Client: The target is a bacterial DUF6922 domain-containing protein.

Target sequence: MKKTMKLPRSLKPIFWSNNLNHLNIYKNKNYIIHQILIYGTMVDIRWLFKTYSKKEIIGVFVNKPSKNYPAEVYHFIKNYLLNLKNLELEADKYVTSVSGPVRQRASRSF

Starting minibinder: MSLEEEIEESRRQVRRKYEGKIRELERRGDLEAARELKADDEYEAKLLEYSIRQFSKLKELLENQ

In silico complex, binder last:
Amino acid sequence: MKKTMKLPRSLKPIFWSNNLNHLNIYKNKNYIIHQILIYGTMVDIRWLFKTYSKKEIIGVFVNKPSKNYPAEVYHFIKNYLLNLKNLELEADKYVTSVSGPVRQRASRSF
Amino acid sequence: MSLEEEIEESRRQVRRKYEGKIRELERRGDLEAARELKADDEYEAKLLEYSIRQFSKLKELLENQ
């Protein structure tokens, strides 16, 4: 039963500021999804899809953006993993960048 | 198609997207704008390469389970 599974210990490095035992897959859903999408290995991403439905993951990604994504990770998650190429999203709500022309380029919706 | 062939094809597709406008800007002497589009070409190609490689890893993982 997916929803009663404990978080795998392999996820511990991803949740740097939190004790893994204090995370709840129901209460912390938005946080868990984003952290794994940003920092997870492909094994961690597989676990994510076994734990939450694709619809849930897409719902969090689209409706609850997190501004912590490197540009290349955002590009991969949106266009390949979640297959949302035809959906216009505001990259500025996801991609973190702090420099001028490089910041503009990193924030572009490629 | 192999992974490297897919990446190479992706690179060619991105180049084709930009090359006409870049050549036009160079003919007009607008070298700063041409340089900016060349940078966009390279950047987009890097984003696509990253995505293609990561997706290949994911597909291998799912197929080998």

Consultant: All structures and binding effects here come from predicted complexes, not from measurements.

Client: The first variant is Ser51→Met, in the binder's second helix. The serine rests against target Phe76 and Tyr80, and hydrogen-bonds to His75 and the Phe76 backbone. What happens?

Consultant: It is predicted to be strongly deleterious, with no reliable binding mode. Methionine probably needs more room than this snug site offers, and it lacks serine's hydroxyl.

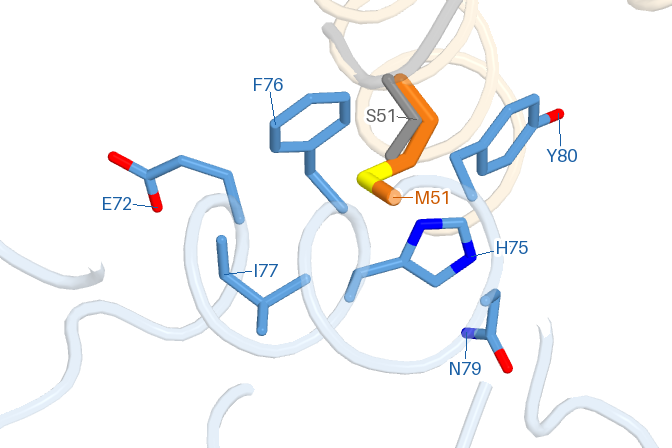
Ser51→Met overlaid on the earlier pose near target His75, Phe76 and Tyr80, with the old side chain gray, the new one orange and target residues blue. These views use one predicted model apiece and draw its polar contacts as dashes; some don't hold up in repeat predictions, and the text doesn't count them.

Client: What about Leu48→Glu, one helical turn earlier? The leucine lies against target His75 and Tyr80.

Consultant: Predicted affinity rises, and this becomes the baseline. Glu48 hydrogen-bonds to both residues and still leans on Tyr80, although binder Ser51 loses its bond to His75 and binder Leu47 leaves target Ala71. Both target rings carry polar groups, which a carboxylate likely serves better than a hydrocarbon does.

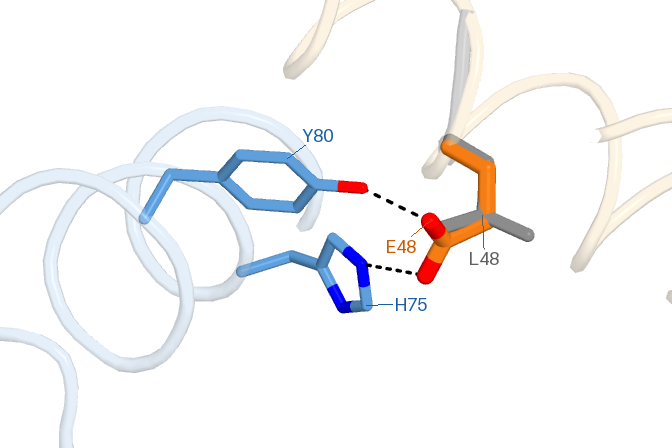
Leu48→Glu beside target His75 and Tyr80.

Client: With Glu48 in place, binder Ser51 still sits against target Phe76 and Tyr80. How does Ser51→Asp fare?

Consultant: It is computed to be highly unfavorable, and the binder cannot be placed with confidence. Aspartate is fairly small, but burying its charge against aromatic rings is probably costly.

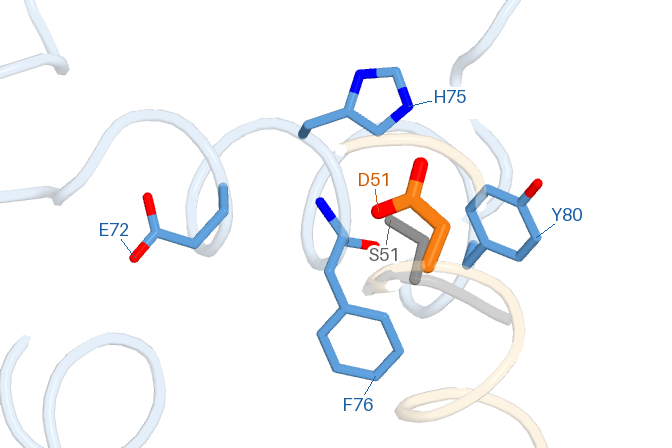
Ser51→Asp overlaid on the earlier pose, with target Glu72, His75, Phe76 and Tyr80.

Client: Farther along that helix, Lys57 only grazes target Met42. What does Lys57→Asp do?

Consultant: Predicted affinity falls sharply. Asp57 has no lasting target contact, but losing so faint a touch hardly explains the drop. The reversed charge or aspartate's poor fit in helices may contribute.

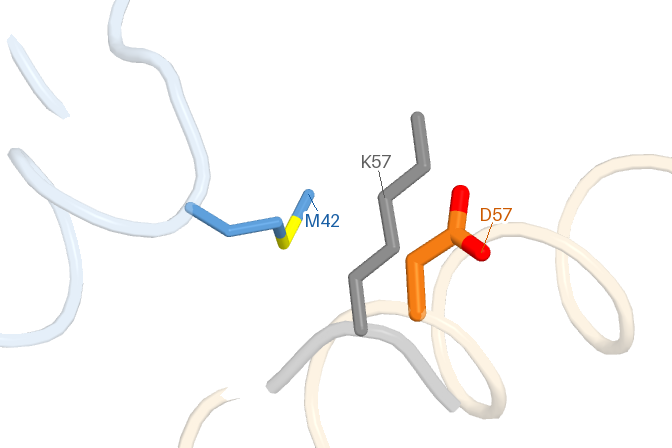
Lys57→Asp near target Met42.

Client: And Lys21→Phe, in the binder's first helix? That lysine has no consistent contact with the target.

Consultant: The replacement is predicted to be very damaging, and no dependable complex emerges. The contacts offer no explanation, though the lysine might support the binder's own fold or charge balance.

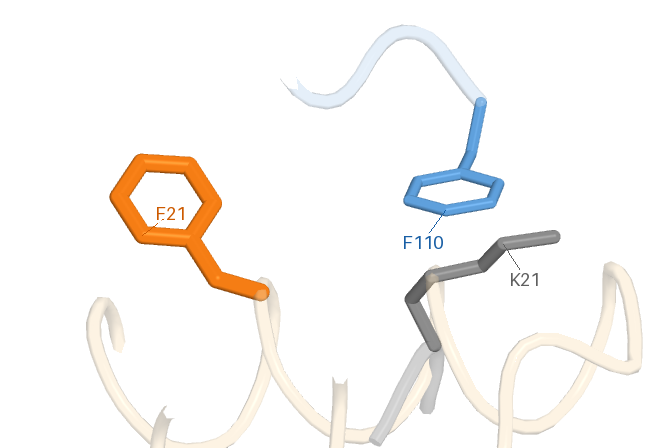
Lys21→Phe overlaid on the earlier pose, with target Phe110.

Client: Back on the second helix, Tyr50 lies against target Glu72, Val73 and Phe76. What about Tyr50→Arg?

Consultant: It underperforms in silico. Arg50 merely brushes Glu72, forming no salt bridge. Binder Ser51 also loses its packing against target Phe76, while binder Lys57 settles onto target Met42. The aromatic ring apparently covers this patch better than a flexible, charged chain.

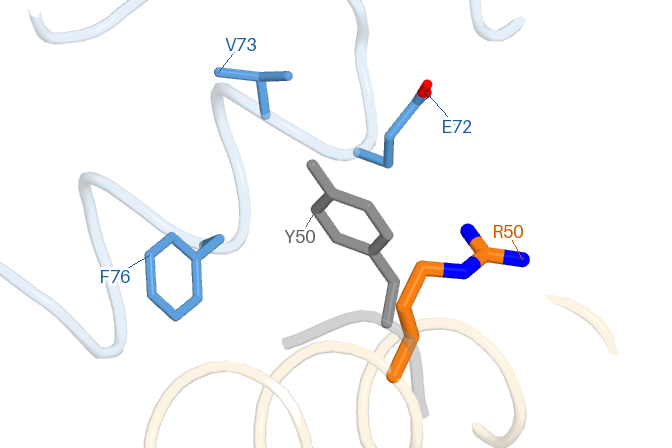
Tyr50→Arg beside target Glu72, Val73 and Phe76.

Client: In the baseline, Tyr43 on the same helix just skims target Ala71 and Arg105. How does Tyr43→Ile compare?

Consultant: It is predicted to be severely deleterious, leaving the binder's placement uncertain. Such light contacts do not account for that. Isoleucine branches close to the backbone and may suit this stretch of helix poorly.

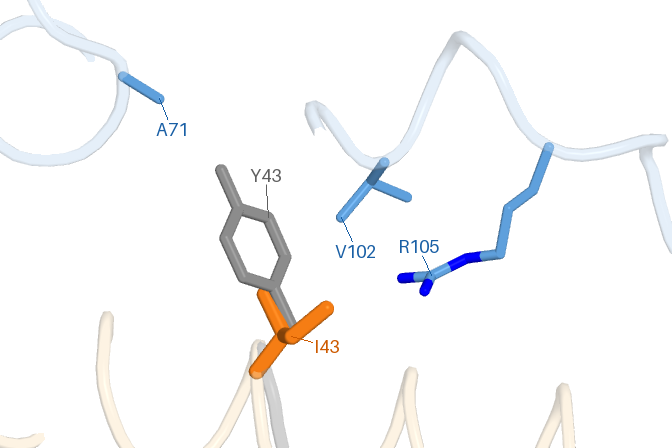
Tyr43→Ile overlaid on the earlier pose, with target Ala71, Val102 and Arg105.

Client: What about Lys57→Glu, again replacing the lysine that brushes target Met42?

Consultant: This is computed to be strongly unfavorable, with no trustworthy bound arrangement. Glutamate is comfortable in helices, so helix disruption alone is unlikely to explain both acidic replacements. The charge reversal is the more plausible common cause.

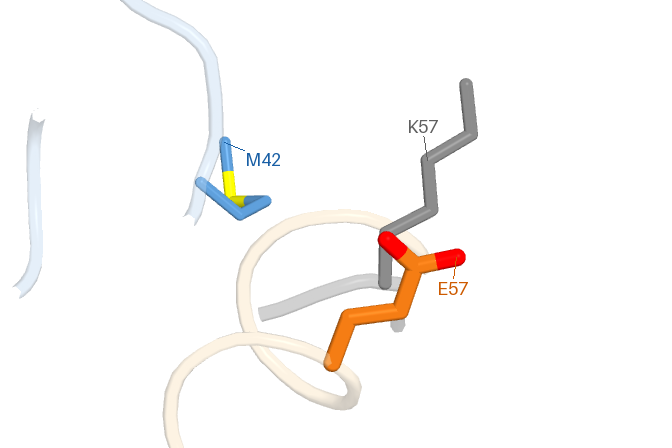
Lys57→Glu near target Met42.

Client: And Lys21→Val, at the first-helix lysine with no regular target partner?

Consultant: Predicted affinity drops steeply, and again the binding mode is unresolved. Two differently shaped hydrophobic residues behave alike here, suggesting that lysine's charge or polarity matters in a way the interface does not show.

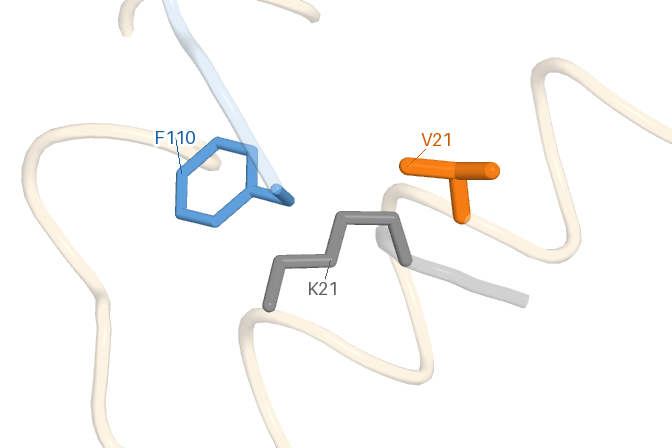
Lys21→Val overlaid on the earlier pose, with target Phe110.

Client: What does Tyr43→Glu do? The tyrosine still has only its glancing contacts with target Ala71 and Arg105.

Consultant: It is predicted to be beneficial, so the baseline now carries both Glu43 and Glu48. Glu43 makes no persistent target contact, which leaves the reason uncertain. Compared with tyrosine or isoleucine, it may better suit an exposed helical position, and its charge may complement target Arg105 from a distance.

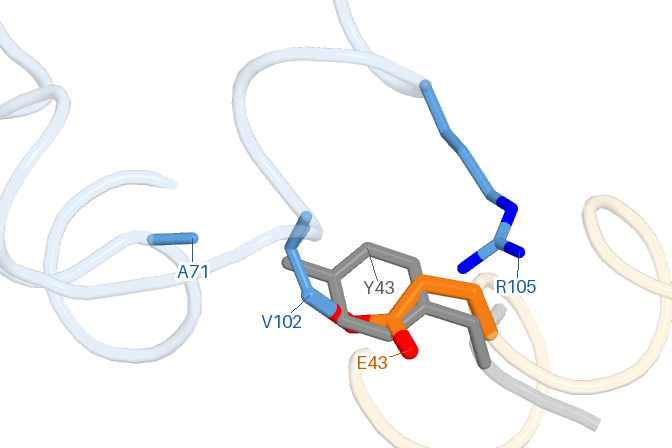
Tyr43→Glu with target Ala71, Val102 and Arg105.

Client: Binder Lys46, also on the second helix, has no stable contact across the interface. How about Lys46→Arg?

Consultant: It is predicted to be neutral, and the baseline keeps lysine. The new arginine forms a salt bridge with target Glu72, and the binder shifts position. The cost of stripping water from the charges may cancel the gain from pairing them.

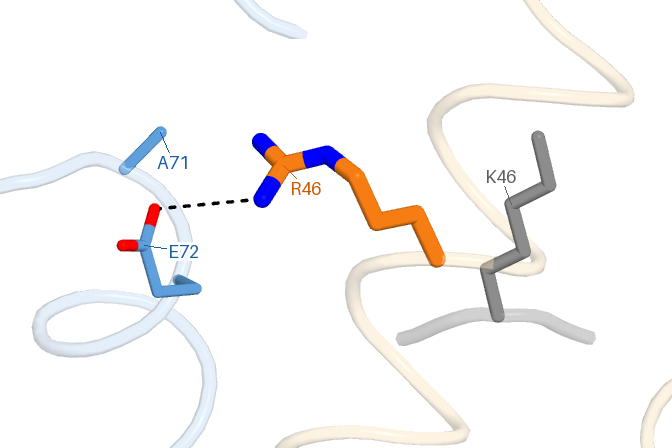
Lys46→Arg beside target Ala71 and Glu72.

Client: A turn earlier, binder Glu42 likewise lacks a steady target partner. What comes of Glu42→Arg?

Consultant: The replacement is predicted to be tolerated, but it brings no clear gain and is not kept. Arginine does not engage the target either, so this position probably faces solvent and accepts either charge.

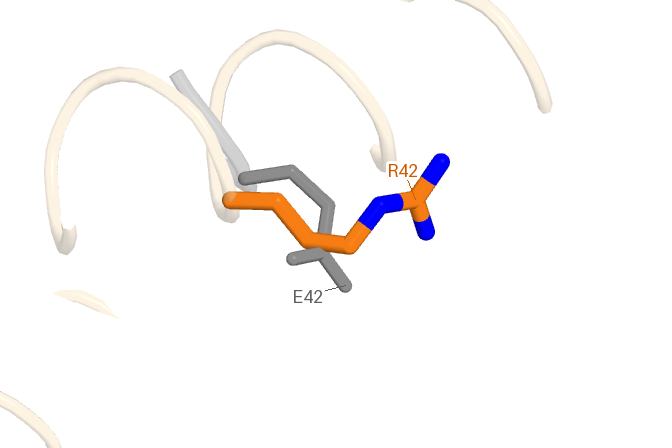
Glu42→Arg, with no target residue close enough to draw.

Client: What about Lys17→Phe? This first-helix lysine makes no sustained contact with the target.

Consultant: Predicted affinity is about unchanged, and the baseline stands. Phe17 finds no lasting partner, although the binder shifts and its Glu44 gains a salt bridge with target Arg105. That rearrangement seems to give an equivalent fit.

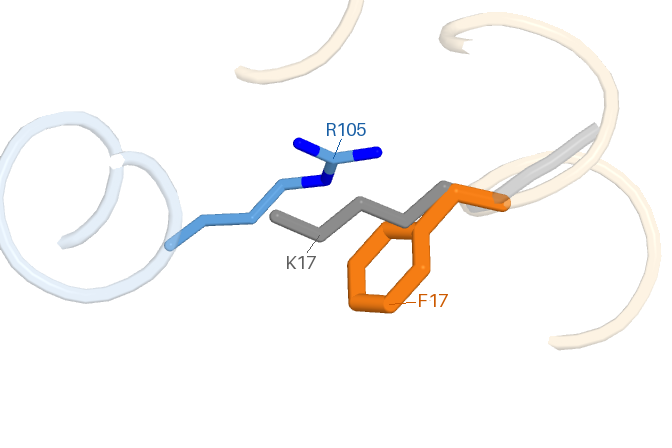
Lys17→Phe, with the old binder overlaid on the new pose and target Arg105 drawn.

Client: Phe55, on the binder's second helix, presses against target Phe76 and Tyr80. How does Phe55→Trp do?

Consultant: It roughly matches the baseline in silico and is not carried forward. Tryptophan keeps both contacts and also reaches target Leu81. There appears to be room for a larger ring, but phenylalanine may already supply most of the useful packing.

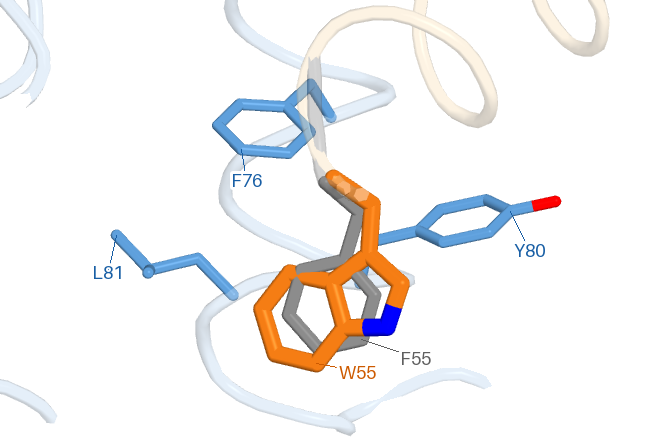
Phe55→Trp beside target Phe76, Tyr80 and Leu81.

Client: And Ser51→Tyr? In this baseline, the serine nestles against target Phe76 and Tyr80 and hydrogen-bonds to the Phe76 backbone.

Consultant: It is predicted to be highly damaging, with no convincing docked structure. Methionine, aspartate and tyrosine differ in chemistry but are all larger than serine, so limited space is the simplest inference.

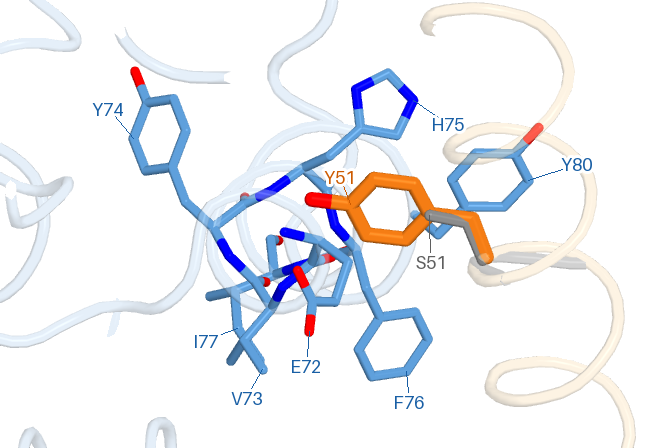
Ser51→Tyr overlaid on the earlier pose, among target residues including His75, Phe76 and Tyr80.

Client: What about Lys57→Phe, where the lysine still only grazes target Met42?

Consultant: It is computed to be unfavorable, even though Phe57 now packs against Met42. Every replacement at this position removes a positive charge, and the acidic ones bring larger setbacks, so lysine's charge may be worth more than added packing.

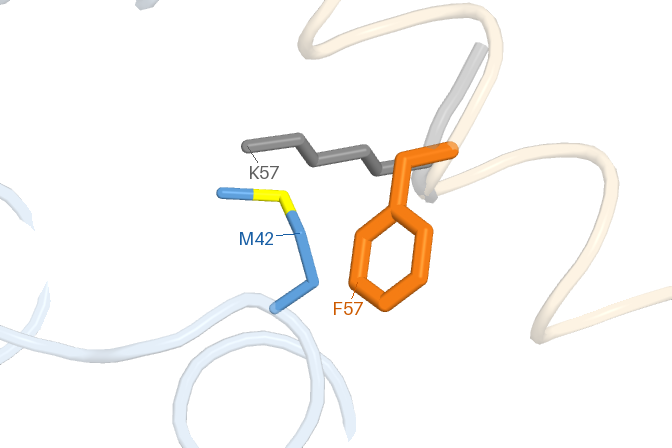
Lys57→Phe beside target Met42.

Client: Which design comes out best overall?

Consultant: The one combining Leu48→Glu and Tyr43→Glu. It far outperforms the start in silico, and its interface is predicted with confidence.

Final minibinder: MSLEEEIEESRRQVRRKYEGKIRELERRGDLEAARELKADDEEEAKLEEYSIRQFSKLKELLENQ

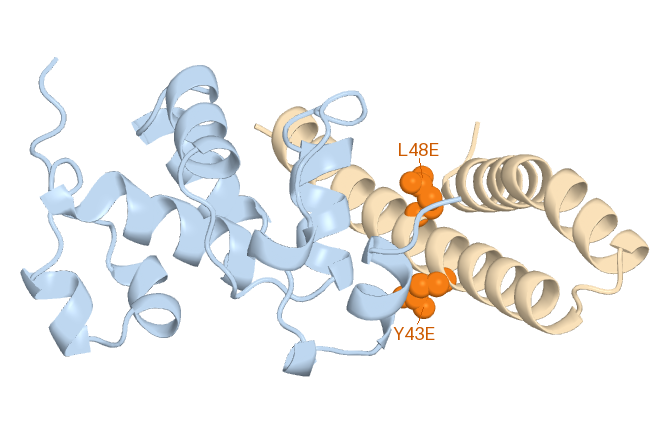
The final complex, with the target pale blue, the binder pale orange and the replaced side chains, Glu43 and Glu48, as orange spheres.

Client: So what does this target want from a binder?

Consultant: The predictions favor a helix fitted closely against target His75, Phe76 and Tyr80. At its center, binder position 51 needs a very small side chain, with serine bonding to the Phe76 backbone, while Glu48 supplies hydrogen bonds to His75 and Tyr80. Aromatic rings flank the serine: tyrosine at 50 covers target Glu72 and Phe76, and either phenylalanine or tryptophan serves at 55.

Other modelled contacts come from positions that no variant tests. Binder Leu47, Ile52 and Gln54 fill out the central patch. At one end, binder Asp40 forms salt bridges with target Arg105 and Arg108, and binder Leu37 meets target Phe110. At the other, binder Leu58, Leu61 and Leu62 cover the surface formed by target Met42, Val43 and Arg46.

The predictions also favor glutamate at binder position 43 and lysines at 21 and 57, despite their having little or no target contact. They argue against enlarging Ser51, exchanging Tyr50 for arginine, placing isoleucine at 43, making 21 hydrophobic or making 57 acidic. An extra salt bridge or packing contact does not by itself raise predicted affinity.